# Minibinder design against a putative 3-methyladenine DNA glycosylase

The target was a putative 3-methyladenine DNA glycosylase from *Bradyrhizobium diazoefficiens*.

Target sequence: MAPTSKTSPPRLGKPLKRAFFGRSVREVAHDLIGATMLVDGVGGLIVEVEAYHHTEPAAHSYNGPTPRNHVMFGPPGFAYVYRSYGIHWCVNFVCEAEGSAAAVLIRALEPTHGIAAMRRRRHLQDVHALCSGPGKLTEALGITIAHNALPLDRPPIALHARTEDLEVATGIRIGITKAVELPWRYGVKGSKFLSKPFPK

Starting binder sequence: MILKEIVKAFRKVIKALKKLGASEDEIEDNKDFIIDKIINGILENNVVVVGDEPVKLPDNIEELKKQLEEKRKKMSKIELVKLIIEKYEKEQ

This is the structural model for those sequences.
């Protein structure tokens, strides 16, 4: 399948400001679906996210602040980037009031901008495989530790509100062993760009 | 053959991840990404790093690269990753 459509990328919505992230992590996660994430102009539509909150044991923040996770305890509207076992980067957006230590993990994008750069970084051509997982999308966008603690409303990071209504699916989170019952994974229903399909 | 050697490298990466505390579910969530990194390492003469340590790729890298390039003429990388996953799972 031709990975890019025959049309231009979707029009960008209004920039997301820090106040957007000051809300409940579940509300932010829901409203991030369909938003556009760009890093130095490379990125696409957010199609899958997961919410984490310090009150549940799957969150990095559950046992309090550490050198690794201190960004989570800071103000909302900042990126929290960490290295998962040395194999890939995960990017999270800090949400809720400072000290709440809630964050949204970005799990998958639908590529729309800078696809040639993504293909070079990922060493593959299939658009559906460029950003269909947390490590895939960070590699595609060139996200590293240098992006940790950066504001989400200033370069190199740009976030734009969704411009279309879409159906949001909800399900259990992936790759965790605690609090596995919480339905805090959100995605574009039926998208071919998800890391894992939602149950029917 | 190249599929067997990639599965061997994948097992080495899994062992390294488990030493760092990765769960079976975390490994499952990332298996296609890990295999993709191994394939890229063979094709590009790069290493796969787990934590701060490179995972040693097979000594006969030039022969494996040649075999991998021939496989890639017949199938996409995504198809090859799926085939390697299937071989790994059959041997479990």
């Amino acid at each position: 399948m031709a990975p890019t459509s025959k049309t231009s990328p979707p029009r960008l919505g209004k920039p997301l400001k820090r106040a957007f992230f000051g809300r409940s992590v579940r509300e932010v996660a829901h409203d991030l679906i369909g938003a556009t994430m760009l890093v130095d102009g490379v990125g696409g539509l957010i199609v899958e996210v997961e919410a984490y909150h310090h009150t549940e044991p799957a969150a990095h923040s559950y046992n309090g602040p550490t050198p690794r996770n201190h960004v989570m305890f800071g103000p909302p509207g900042f990126a929290y980037v960490y290295r998962s076992y040395g194999i890939h980067w995960c990017v999270n957006f800090v949400c809720e009031a400072e000290g709440s230590a809630a964050a949204v993990l970005i799990r998958a994008l639908e590529p729309t901008h800078g696809i040639a750069a993504m293909r070079r970084r990922r060493h593959l051509q299939d658009v559906h495989a460029l950003c269909s997982g947390p490590g895939k999308l960070t590699e595609a966008l060139g996200i590293t530790i240098a992006h940790n603690a950066l504001p989400l409303d200033r370069p190199p990071i740009a976030l734009h509100a969704r411009t279309e209504d879409l159906e949001v699916a909800t399900g259990i989170r992936i790759g965790i062993t605690k609090a596995v019952e919480l339905p805090w994974r959100y995605g574009v229903k039926g998208s071919k760009f998800l890391s894992k399909p939602f149950p029917k | 053959m190249i599929l067997k050697e990639i599965v061997k490298a994948f097992r080495k990466v899994i062992k390294a991840l488990k030493k760092l505390g990765a769960s079976e579910d975390e490994i499952e969530d990332n298996k296609d990404f890990i295999i993709d990194k191994i394939i890229n390492g063979i094709l590009e003469n790069n290493v796969v790093v787990v934590g701060d340590e490179p995972v040693k790729l097979p000594d006969n890298i030039e022969e494996l690269k040649k075999q991998l390039e021939e496989k890639r003429k017949k199938m996409s990388k995504i198809e090859l990753v799926k085939l390697i996953i299937e071989k790994y799972e059959k041997e479990q």

All structures and binding effects here were computed and would need experimental confirmation.

## Round 1: S23N/E26L

The predicted affinity conferred by S23N/E26L roughly equalled that of the starting binder, which remained the working design. In binder helix 2, Leu26 gave up the glutamate's hydrogen bond to target Tyr85 but still lay against that residue and reached Gly175. In the preceding binder loop, Asn23 added a hydrogen bond to the backbone of target Ile176, so gain and loss may have cancelled.

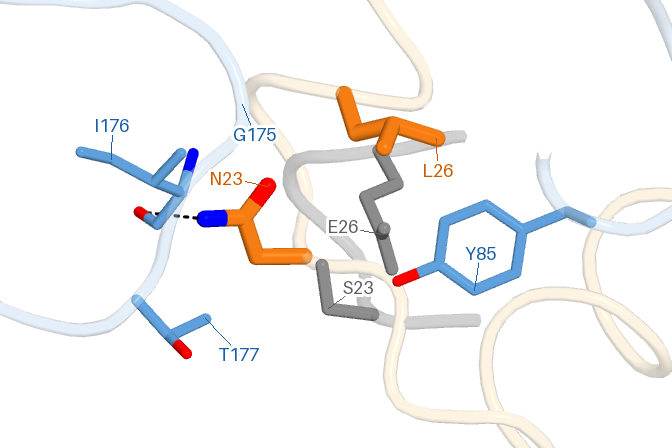
E26L and S23N, with old side chains in gray, new ones in orange, and target Tyr85, Gly175, Ile176 and Thr177 in blue. In every panel, a dashed line is a polar contact in that particular model; the text counts only contacts that most of the models share.

## Round 2: G21M/K37V

Once G21M/K37V was made, the modelled interaction was severely undermined, and the pair was dropped. The backbone of binder Gly21 had hydrogen-bonded to target Tyr85, whereas Met21 made no lasting contact, perhaps because this loop needs glycine's flexibility. In helix 2, Val37 traded a salt bridge with target Glu139 for nonpolar contact with Ile87. Either loss could have been responsible.

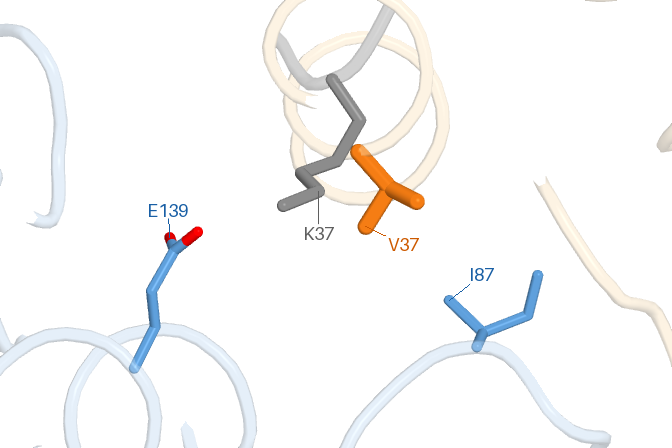
K37V with target Ile87 and Glu139.

## Round 3: E26A/I34W/N40Y

Following E26A/I34W/N40Y, the target was predicted to be bound far worse than by the working design, which was kept. In binder helix 2, Glu26 had bonded to target Tyr85, Ile34 had grazed target Ile87, and Asn40 had rested against target His123. The mutant could not be placed reliably, so crowding by the two new aromatics was only a possibility.

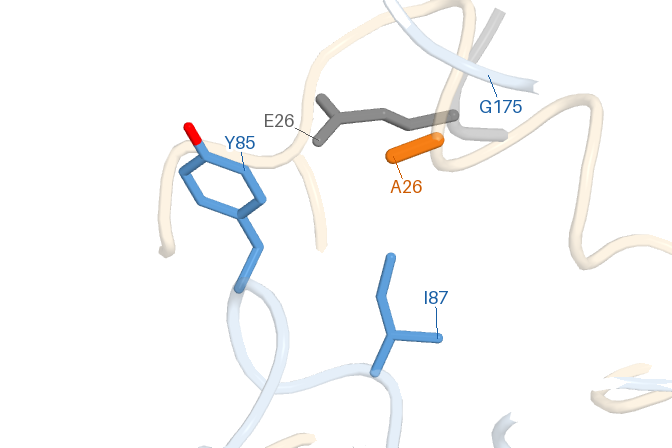
E26A with target Tyr85, Ile87 and Gly175.

## Round 4: K77R/I78S

K77R/I78S in binder helix 4 was expected to leave affinity essentially intact and was not adopted. Arg77 retained the hydrogen bond to the backbone of target His123 and also touched Leu124. Binder Ser78 exchanged nonpolar contact with target Ala129 for a hydrogen bond to Asp126, suggesting that this patch can accept a small polar group.

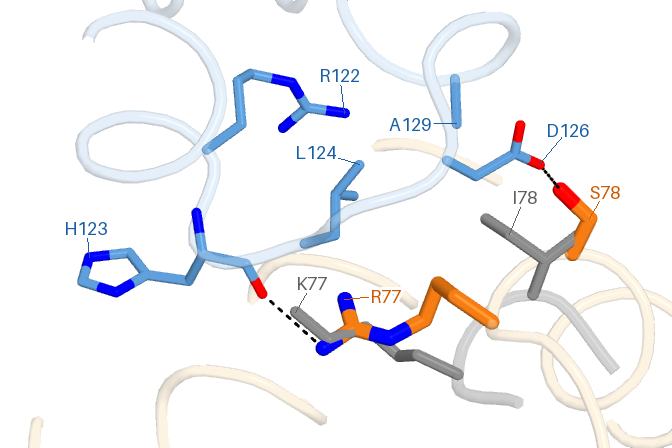
K77R and I78S with target His123, Leu124, Asp126 and Ala129.

## Round 5: G21M/F33Q

The computed affinity with G21M/F33Q trailed far behind that of the working design, and both mutations were discarded. Binder Phe33, in helix 2, had nestled among target Ile87, His88, Gly135 and Lys136, a site that flexible, polar glutamine would probably fill poorly. However, no dependable complex emerged, and replacing binder Gly21 again put the bond to target Tyr85 at risk.

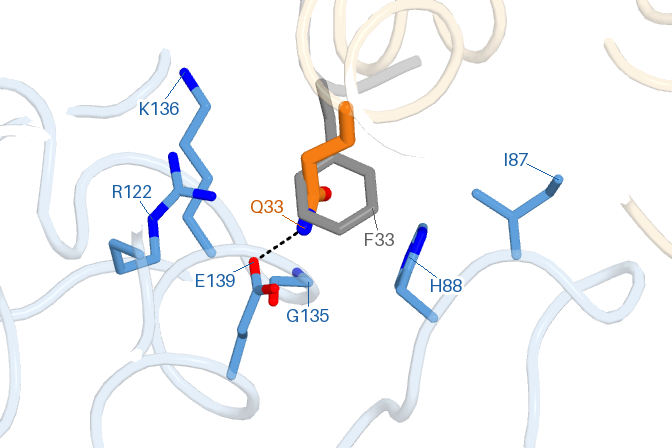
F33Q with target Ile87, His88, Gly135 and Lys136.

## Round 6: E44K/Q67E/L83E

With E44K/Q67E/L83E, the predicted interaction was preserved at about the same level, and the working design stood. In binder helix 2, Lys44 touched target His123 as glutamate had and added a hydrogen bond, while binder Asn40 lost contact with that histidine. Either charge therefore seemed acceptable. Binder positions 67 and 83, in helices 3 and 4, stayed off the interface.

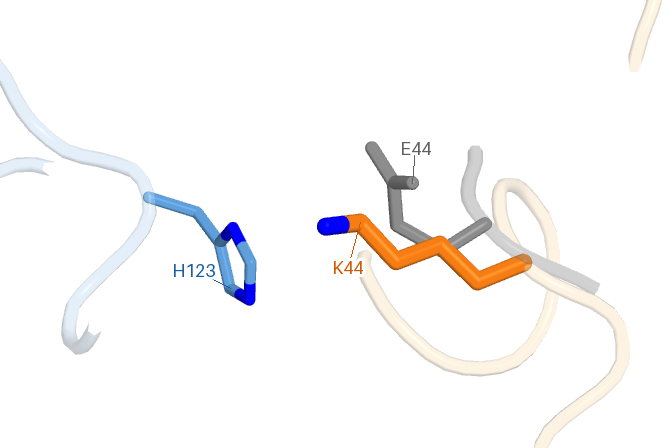
E44K with target His123.

## Round 7: E26F/F33I/K37N

Following E26F/F33I/K37N, the target was predicted to be bound less well, so the set was rejected. Binder Phe26 lay against target Tyr85 without the former hydrogen bond, and the smaller Ile33 no longer reached target Ile87. Binder Asn37 bonded to the backbone of Ile87 but gave up the salt bridge to target Glu139. New hydrogen bonds from binder Ala22 and Ser23 apparently did not compensate.

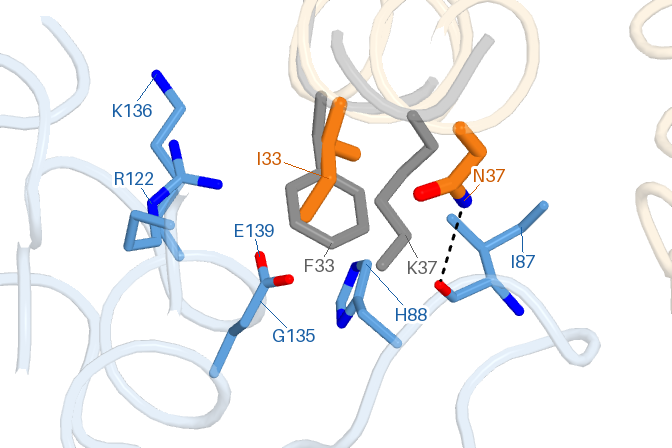
F33I and K37N with target Ile87, His88, Lys136 and Glu139.

## Round 8: F33Y/E44N/V49K

F33Y/E44N/V49K was expected to raise affinity, and this variant became the working design. Binder Tyr33 kept the ring against target His88, Gly135 and Lys136 and added a hydrogen bond to Glu139, whose carboxylate suits a hydroxyl donor. Binder Asn44 only brushed target His123, and position 49 in strand 1 remained marginal to target Gly86 and Ile87. The tyrosine was thus the likeliest contributor, though it was not tested alone.

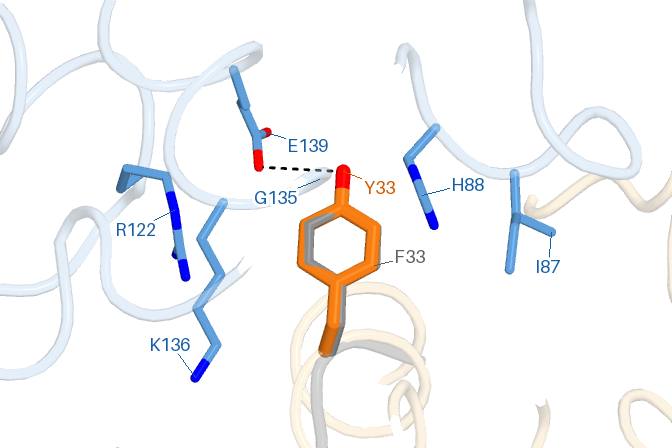
F33Y with target His88, Gly135, Lys136 and Glu139.

## Round 9: P54E/V81I

The predicted affinity conferred by P54E/V81I slightly exceeded that of the working design, and both mutations were carried forward. Neither binder position, in strand 2 and helix 4 respectively, engaged the target steadily before or after. Binder Lys77 lost its packing against target His123, so the contacts did not explain the gain.

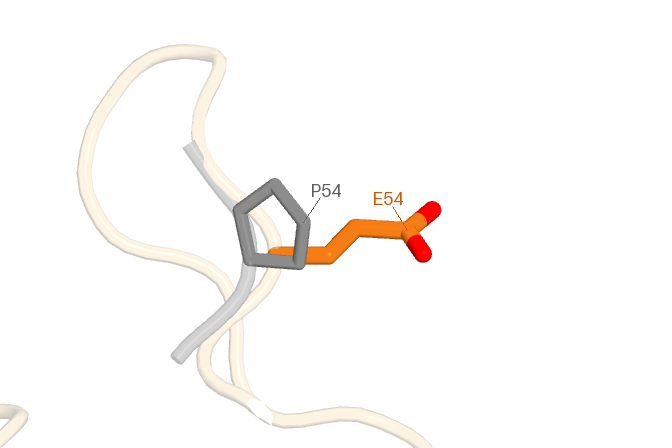
P54E, with no target residue near enough to be drawn.

## Round 10: V47T/R72I/I78D

Once V47T/R72I/I78D was made, the modelled interaction was greatly weakened, and the set was dropped. Binder Asp78 gave up isoleucine's contact with target Ala129 and sat against Asp126, where the like charges probably repelled. Binder positions 47, in a loop, and 72, in helix 3, had no stable target contact, although their mutations might have disturbed the fold.

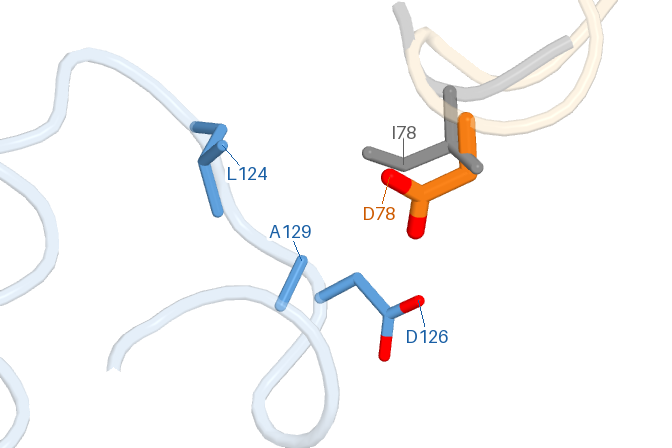
I78D with target Leu124, Asp126 and Ala129.

## Round 11: E5K/M75K/I78D

Following E5K/M75K/I78D, the target was expected to be bound worse than by the working design, which was retained. Binder Lys5 in helix 1 and Lys75 in a loop lay outside the interface. Binder Asp78 again approached target Asp126, strengthening the case for repulsion without isolating it. A second like-charge pair appeared between binder Lys37 and target Arg122.

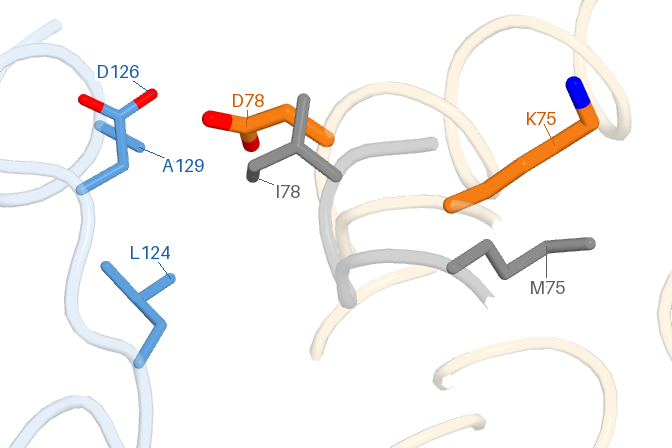
I78D and M75K with target Leu124, Asp126 and Ala129.

## Round 12: Y33F/K65R/I78N

Y33F/K65R/I78N was expected to lower affinity and was not kept. Removing the hydroxyl from binder Tyr33 eliminated its hydrogen bond to target Glu139, and contact with Arg122 went too. Binder Asn78 swapped contact with target Ala129 for a hydrogen bond to Asp126, while Arg65 in binder helix 3 found no steady partner. Since serine had made the same swap in round 4 without evident cost, the missing hydroxyl seemed the more probable cause.

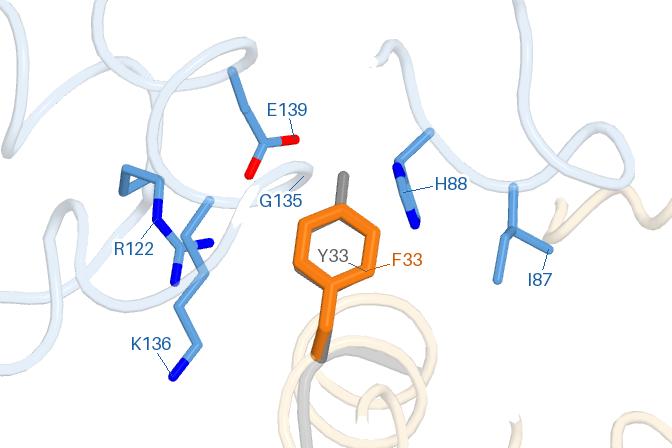
Y33F with target His88, Arg122, Gly135, Lys136 and Glu139.

## Round 13: N30D/Q67E/L83E

The computed affinity with N30D/Q67E/L83E slightly exceeded that of the working design, and all three were adopted. In binder helix 2, Asp30 kept the hydrogen bond to target His88 and leaned on that residue instead of Ile87. Binder Gly51 shifted its backbone hydrogen bond from target Tyr85 to Gly86. The two new glutamates stayed clear of the target and had brought no evident benefit in round 6. That pointed tentatively to Asp30, whose carboxylate may be a better partner for histidine.

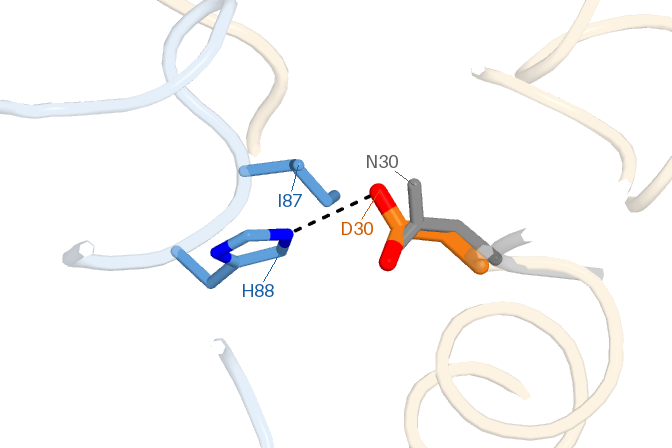
N30D with target Ile87 and His88.

## Round 14: A22W/E26F/I78M

Once A22W/E26F/I78M was made, the predicted interaction was sharply undermined, and the variant was set aside. Binder Ala22, in the loop before helix 2, and Glu26 had both touched target Tyr85, while binder Ile78 had covered target Leu124 and Ala129. Two large rings may have overcrowded Tyr85, but there was no trustworthy binding arrangement to confirm it.

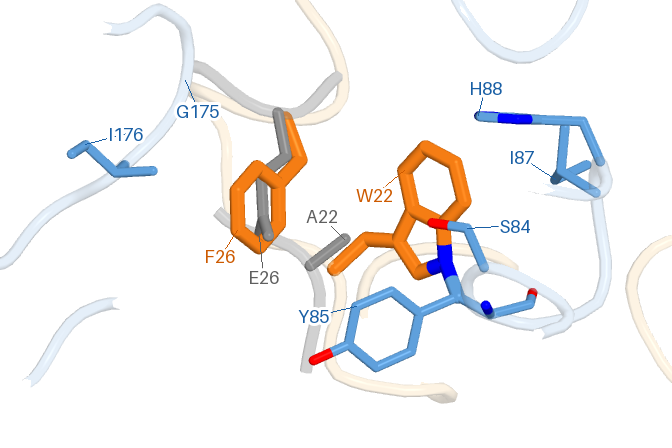
A22W and E26F with target Ser84, Tyr85, Gly175 and Ile176.

## The resulting design: N30D/F33Y/E44N/V49K/P54E/Q67E/V81I/L83E

The best design combined the mutations of rounds 8, 9 and 13. It was predicted to bind far better than the starting binder, with a confidently modelled interface.

Final binder sequence: MILKEIVKAFRKVIKALKKLGASEDEIEDDKDYIIDKIINGILNNNVVKVGDEEVKLPDNIEELKKELEEKRKKMSKIELIKEIIEKYEKEQ

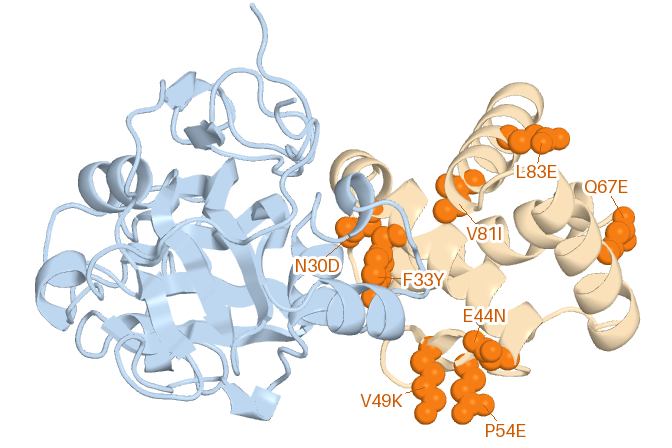
The final complex, with the target in pale blue, the binder in pale orange and the side chains that differ from the start as orange spheres.

## What the predictions favored

Binder helix 2 carried most of the interface. The predictions favored an aromatic residue at position 33, preferably tyrosine, against target His88, Gly135 and Lys136. Its hydrogen bond to target Glu139 was absent from the final model, so that bond may not fully explain the preference. Around it, binder Asp29, Asp32, Asp36 and Lys37 formed salt bridges with target Arg107, Lys136, Arg122 and Glu139 respectively, although those three aspartates were never varied. Binder Asp30 supplied a hydrogen-bond partner for target His88.

On one flank, the favored binder kept small Gly21 and Ala22 beside target Tyr85, together with Glu26, where leucine was tolerated alongside S23N. On the other, binder Lys77 bonded to the backbone of target His123, and nonpolar binder Ile78 met target Leu124 and Ala129, with serine tolerated alongside K77R.

Because mutations always came in groups, the warnings remain inferences. The predictions argued against bulky residues at binder positions 21 and 22, phenylalanine at 26, losing the ring at 33 or the positive charge at 37, and placing aspartate at 78 beside target Asp126.